Mutations in a minibinder against an SCP2 domain-containing protein

The target was an SCP2 domain-containing protein from unclassified Candidatus Aminicenantes. Its site was a largely helical, hydrophobic surface bordered by polar residues, which a 76-residue minibinder covered with two helices.

Target sequence: MAYFKDEKEMLDVQRAFFSKVASDPEVGPQLRASKLIIRFISRDPEGTVTIDCRGAAEEGKYFGVAFGESPLSPDITLTTSADLGHEFWLGKANMVNALFSGKAKASGDVSLAMKFLPSLKRIAAIYKQVLTALDRQDLLLK

Starting binder: MRERERGSSRRELERRLSRTVRRIVRAFDVFEDRYESAEKNGAPPEVLEELVEEFRREIDKLFKIAFRLLEELRRQ

Co-folded model of the target and the binder:
């Protein structure tokens, strides 16, 4: 069962989500301090977002966010289905099991992602706030 | 090589992978407890950063073992 009807629906959520994370005064600086470039690749629907914690960020943002193709060379690339990615941002995914069962693929220096662990609980709270603000409470998993 | 021997080798690889994944999961749990405790005790940022880096080094070793075992299983 697909959570997102199409690419546009997923991107509308993702744009609002990453914009709010990038401007958040609690998690924004935490992610910026990681100095990582991380790429998330989604399938079914397809989408790509690149998080840039090293380069210049827009005014009011702690890090850069690019959708689609990006010339940046990521330290980590994570590839999942859109459904698994959604569960991950909600804090509902067992990413370790997903990686070792083949449901998720990671490349690069994957252990560097541990720098984000302290932020993930707060990031999930932001994701839920975004879903509510977009009137998509139907996507909150129970 | 006999099928029984190959099947035993595959089962051994599966057992090692399962054990390594369980060690990864336990390492995450231990880290979360350590980090929360350090935060509650007012640990300075550099102490929290070192906890994360120590954990990252441990996870790096375990992930490398687990991914190698997974690759070997795919070759069986």
């Amino acid at each position: 069962m697909a959570y997102f009807k199409d690419e546009k629906e997923m991107l509308d959520v993702q744009r609002a989500f990453f914009s709010k994370v990038a401007s958040d005064p609690e998690v924004g600086p935490q992610l910026r301090a990681s100095k990582l470039i991380i790429r998330f690749i989604s399938r079914d629907p397809e989408g790509t977002v690149t998080i840039d914690c090293r380069g210049a960020a827009e005014e009011g943002k702690y890090f850069g966010v690019a959708f689609g193709e990006s010339p940046l060379s990521p330290d980590i690339t994570l590839t999942t289905s859109a459904d698994l990615g959604h569960e991950f941002w909600l804090g509902k995914a067992n990413m370790v099991n997903a990686l070792f069962s083949g449901k998720a693929k990671a490349s690069g220096d994957v252990s560097l992602a541990m720098k984000f662990l302290p932020s993930l609980k707060r990031i999930a709270a932001i994701y839920k706030q975004v879903l509510t603000a977009l009137d998509r409470q139907d996507l909150l998993l129970k | 090589m006999r099928e029984r021997e190959r099947g035993s080798s595959r089962r051994e690889l599966e057992r090692r992978l399962s054990r390594t994944v369980r060690r990864i999961v336990r390492a995450f749990d231990v880290f979360e407890d350590r980090y929360e405790s350090a935060e509650k005790n007012g640990a300075p940022p550099e102490v929290l950063e070192e906890l994360v880096e120590e954990f990252r080094r441990e996870i790096d070793k375990l992930f490398k073992i687990a991914f190698r075992l997974l690759e070997e299983l795919r070759r069986q």

All structures and binding effects came from computation, not from experiment. Initially, binder V21, I24, F63, A66, F67 and L70 surrounded target F100, while binder F28, F31, F55 and I59 covered target M114 and L117. Each mutant was compared with the template, the best design up to that point. All mutations were in the binder, and residues numbered above 76 belong to the target.

I24S+F67L was predicted to impair binding severely, and no reliable pose emerged. I24 on helix 1 had touched target V96 and F100, and F67 on helix 2 had touched F100. Shrinking both probably left this hydrophobic patch poorly covered.

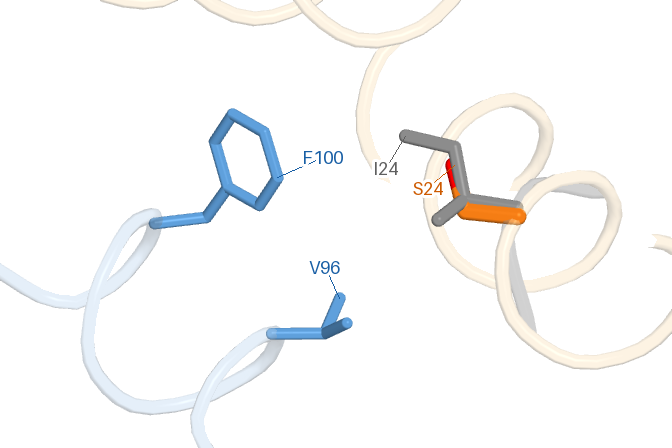
I24S laid onto the earlier pose near target V96 and F100, with the old side chain gray, the new one orange and target residues blue. Throughout, dashed lines are the polar contacts of just the one model drawn; some don't hold up in repeat predictions, and the text doesn't count them.

E39K increased predicted affinity and became the template. Neither side chain made a lasting contact with the target, so the contacts did not explain the benefit of this charge reversal on helix 1.

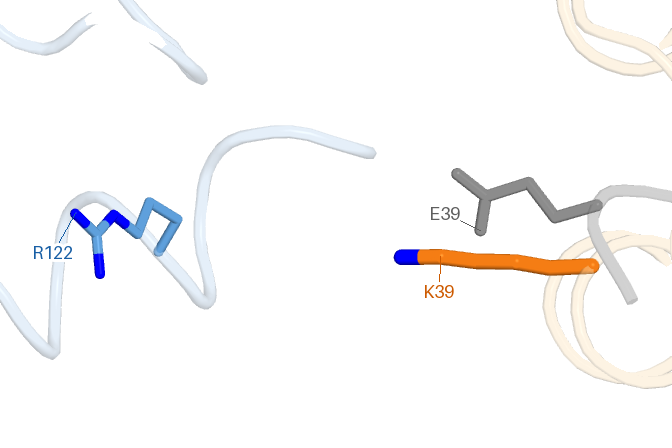
E39K, shown with target R122.

F55Y+F63K was far inferior by the score and could not be placed with confidence. On helix 2, F55 had rested on target M114 and L117, and F63 on F100, V110 and S111. Burying a lysine charge there would plausibly be costly, although the tyrosine's effect was not separated.

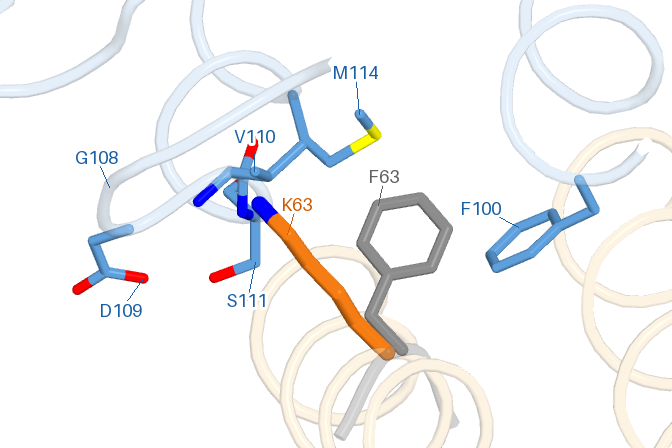
F63K laid onto the earlier pose, with target F100, G108, D109, V110, S111 and M114.

With E32V+D60S, predicted affinity decreased. V32 gave up a salt bridge to target K121, and S60 only grazed target S111, to which D60 had hydrogen-bonded. Removing the negative charge near target D109 and gaining a contact between binder F67 and target V110 apparently did not compensate.

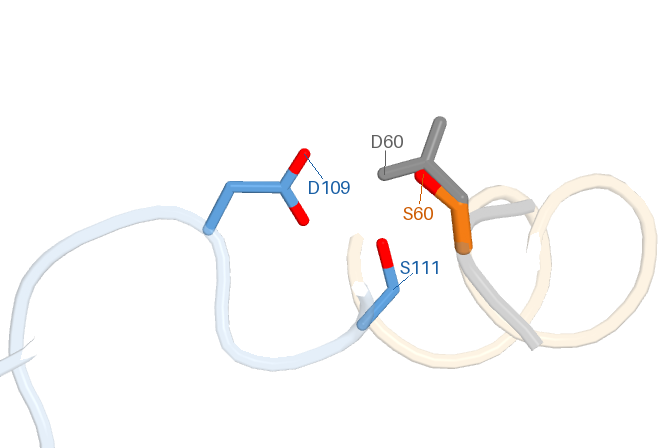
D60S beside target D109 and S111.

F28L+A66L was predicted to be highly damaging, leaving the pose uncertain. F28 had spanned target V96, M114 and L117, and the small A66 had lain against F100. Leucine may have crowded position 66, covered less at 28, or both.

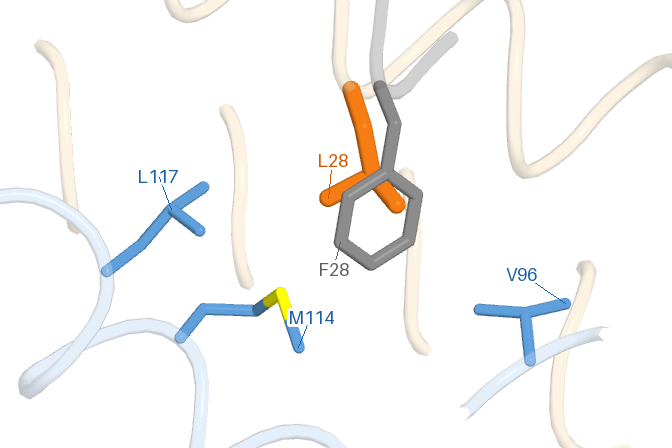
F28L with target V96, M114 and L117.

F55H+L70H was predicted to improve binding and was carried forward. H55 lost target L117 and only brushed M114, while H70 kept the contact with F100. Binder F31 gained target M114 and P118, and binder L17 reached F100. Meanwhile, I24 lost F100, and the E32 salt bridge and D60 hydrogen bond disappeared. The repacking may have outweighed these losses, but neither histidine could be credited alone.

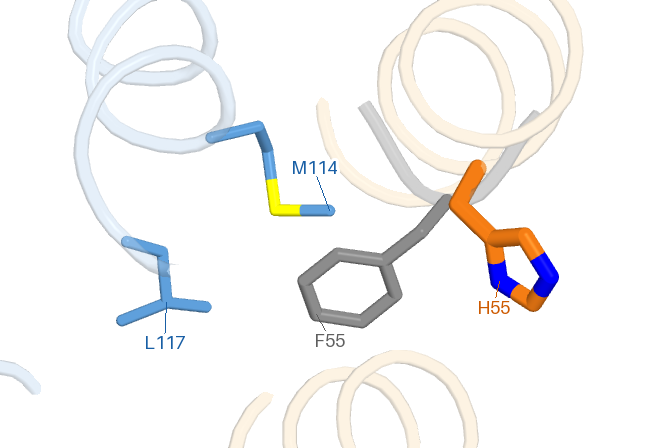
F55H with target M114 and L117.

F31Q+D60F sharply lowered predicted affinity and yielded no dependable pose. Polar glutamine replaced a ring that had covered target M114, L117 and P118, while a bulky ring replaced the aspartate beside target D109 and S111. Either change could have mismatched its surroundings.

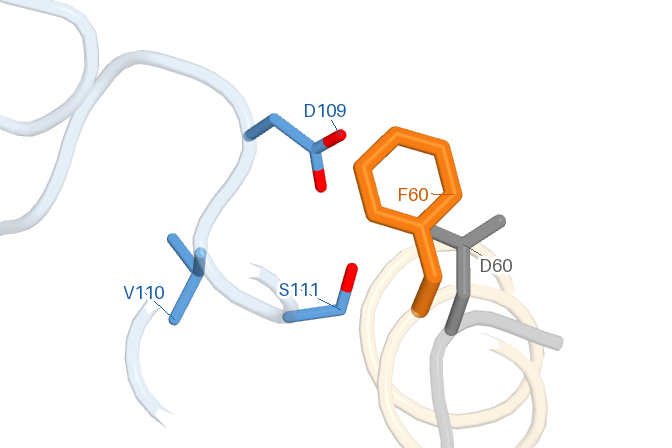
D60F laid onto the earlier pose, with target D109, V110 and S111.

I24L+F31M+E32R+E53K was likewise far inferior by the score, with no settled binding mode. I24 had contacted target V96, whereas E32 and E53 had only skimmed L117 and K115, respectively. Losing the broad F31 ring was one plausible cause, and placing a lysine near target K115 was another.

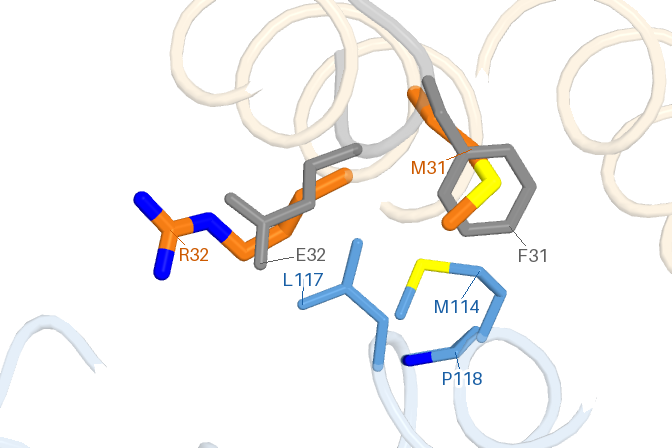
F31M and E32R with target M114, L117 and P118.

F28Y+F31G was predicted to impair binding greatly, and its position on the target was unresolved. The two phenylalanines had together covered target V96, M114, L117 and P118. Tyrosine brought a hydroxyl to this nonpolar surface, and glycine removed a side chain and may have weakened helix 1.

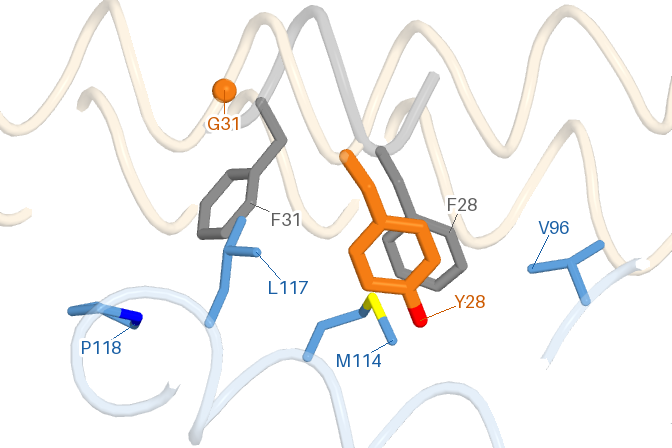
F28Y and F31G with target V96, M114, L117 and P118.

For V21I+F28Y+A66K+H70V, predicted affinity fell steeply. Positions 21, 66 and 70 had all touched target F100, but the binder now adopted a different pose. I21 met target Q129, T132 and A133, and Y28 met Q137, L140 and L141. K66 bonded to the T132 backbone and paired with D135, while V70 had no steady partner. The move suggested that the original site accommodated this combination poorly.

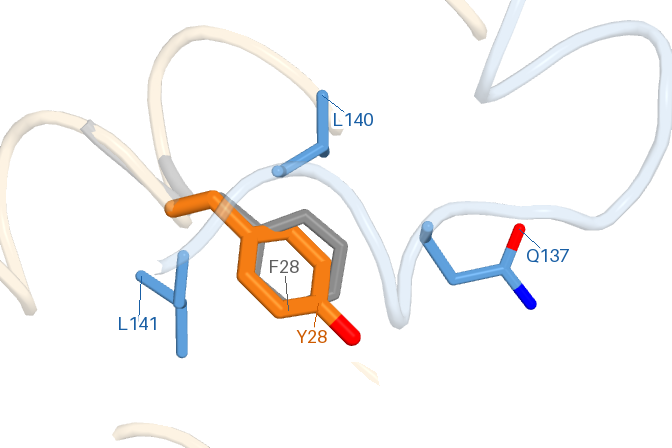
F28Y with the old binder laid onto the new pose, near target Q137, L140 and L141.

E53D+F67L was predicted to be very damaging. D53 lost a marginal contact with target K115, and L67 kept F100 but no longer reached V110. These small changes did not readily explain so large an effect.

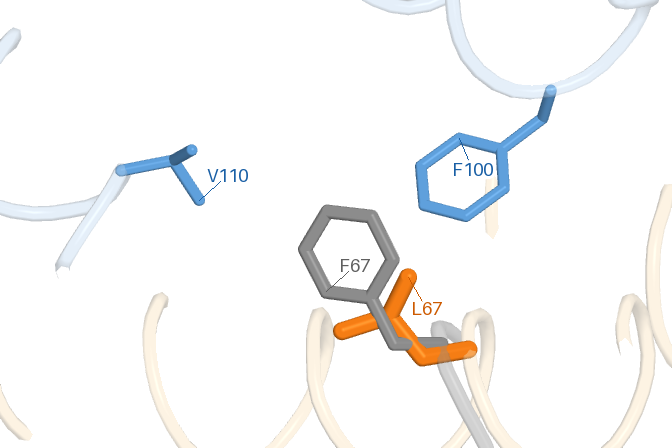
F67L with target F100 and V110.

E32L+H70R was superior by the score and became the template. L32 settled against target L117 and P118, a nonpolar surface that presumably suited it better than glutamate. R70 exchanged contact with F100 for a hydrogen bond to the target L99 backbone, and binder F67 also gained L99. Either mutation could have supplied the benefit.

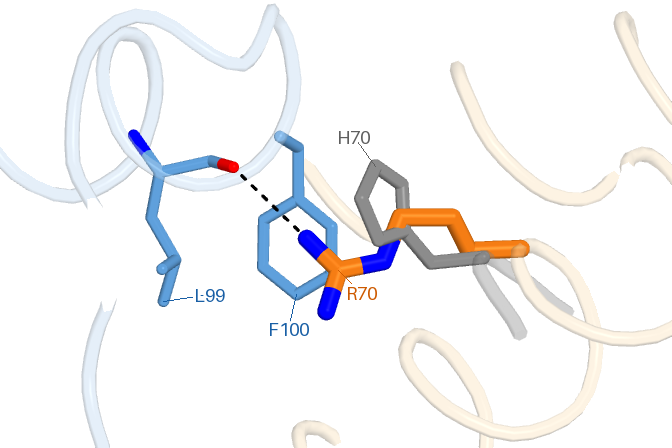
H70R with target L99 and F100.

F28L+L32F was predicted to be tolerated, with little net change, and the template was retained. L28 kept only target M114, F32 made no persistent contact, and binder D60 regained its hydrogen bond to S111. The ring at 28 was thus dispensable in this setting, which suggested that A66L may have contributed to the earlier F28L+A66L loss.

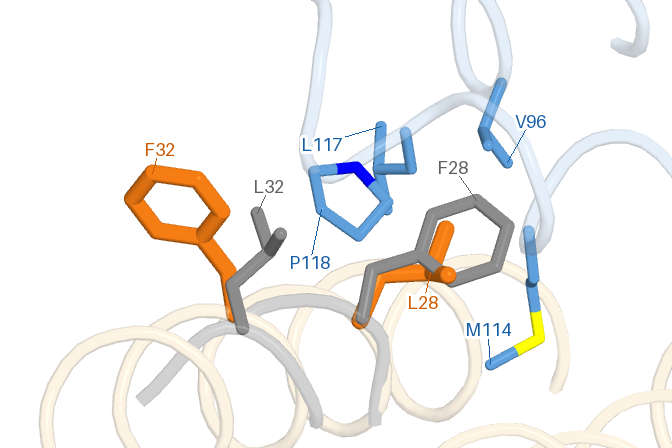
F28L and L32F with target V96, M114, L117 and P118.

F67G decreased predicted affinity. The ring had covered target L99, F100 and V110, whereas glycine scarcely reached F100. Binder I24 and R70 gained contact with F100, but L17 lost it and D60 left S111. This isolated mutation supported a packing role for F67, although glycine may also have loosened the helix.

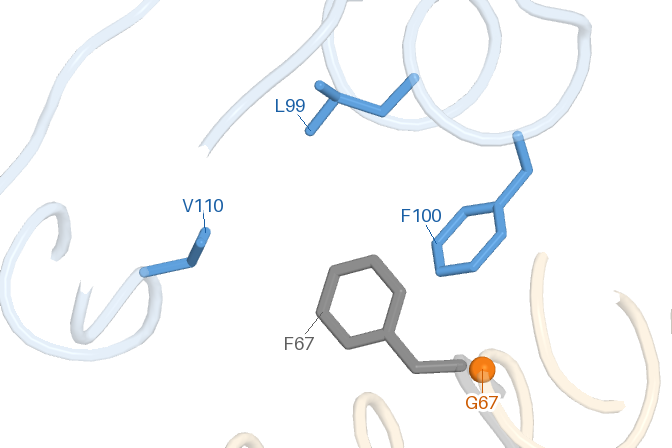
F67G with target L99, F100 and V110.

F63L left predicted affinity about the same and was not adopted. Leucine preserved the contacts with target F100 and V110 and added S111, while binder L17 lost F100. Hydrophobic bulk, with or without a ring, appeared sufficient here.

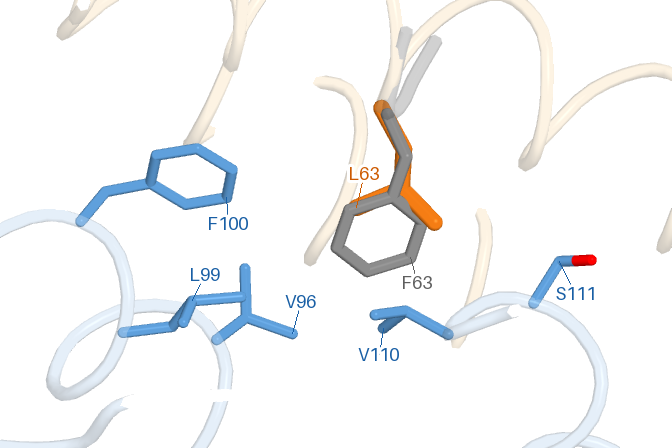
F63L with target V96, L99, F100, V110 and S111.

V25N+Y35W+E36F+R70H was predicted to be advantageous and was kept. N25 traded packing on target V96 for hydrogen bonds to N94 and N97, matching an amide to the site's polar edge. W35 maintained contact with target P118, and F36 packed where glutamate had hardly reached, consistent with the tendency of aromatic rings to stack on proline. H70 gave up the L99 backbone bond and returned to F100. The individual contributions were not resolved.

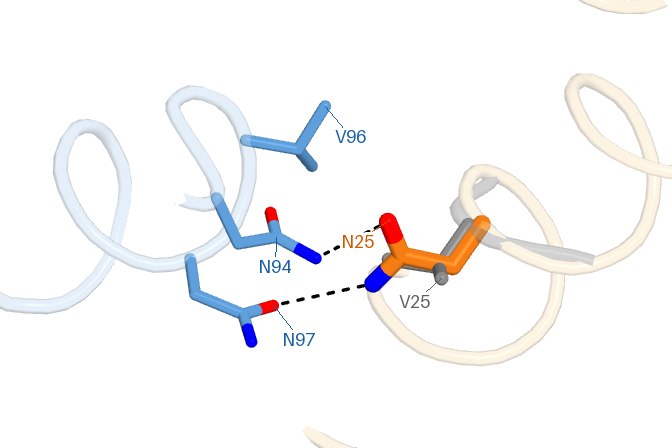
V25N with target N94, V96 and N97.

This last mutant was the best overall, with a confidently modelled interface and far higher predicted affinity than the start. It carried V25N+E32L+Y35W+E36F+E39K+F55H+L70H.

Final binder: MRERERGSSRRELERRLSRTVRRINRAFDVFLDRWFSAKKNGAPPEVLEELVEEHRREIDKLFKIAFRLHEELRRQ

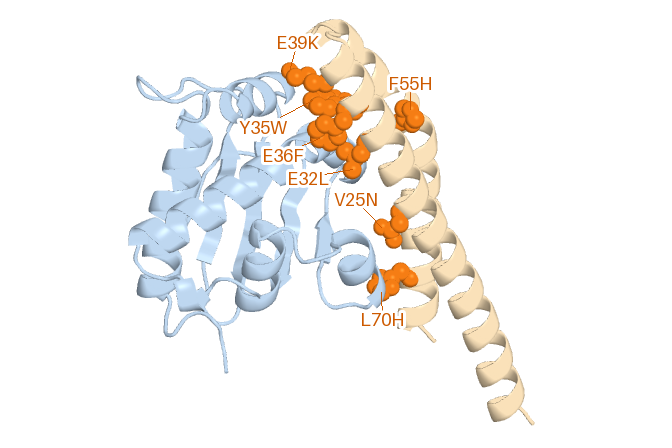
The final complex, with the target pale blue, the binder pale orange and side chains that differ from the start as orange spheres.

Overall, the predictions favored hydrophobic cover of two target patches. Around target F100 and V110, they favored phenylalanine at binder 67 and phenylalanine or leucine at 63, alongside L17, V21, a small A66 and H70. Across target V96, M114, L117 and P118, the best design used I24, F28, F31 and I59, extended by L32, W35 and F36. Its polar residues lay at the edges, with N25 bonding to target N94 and N97, and R56 to target D109 and S111. Lysine was preferred to glutamate at 39 without an evident contact.

The predictions argued against stripping the side chain from position 67. With less certainty, because other mutations accompanied them, they also disfavored replacing F31, I24 or D60, putting tyrosine at 28, enlarging A66, or introducing a charge at 63.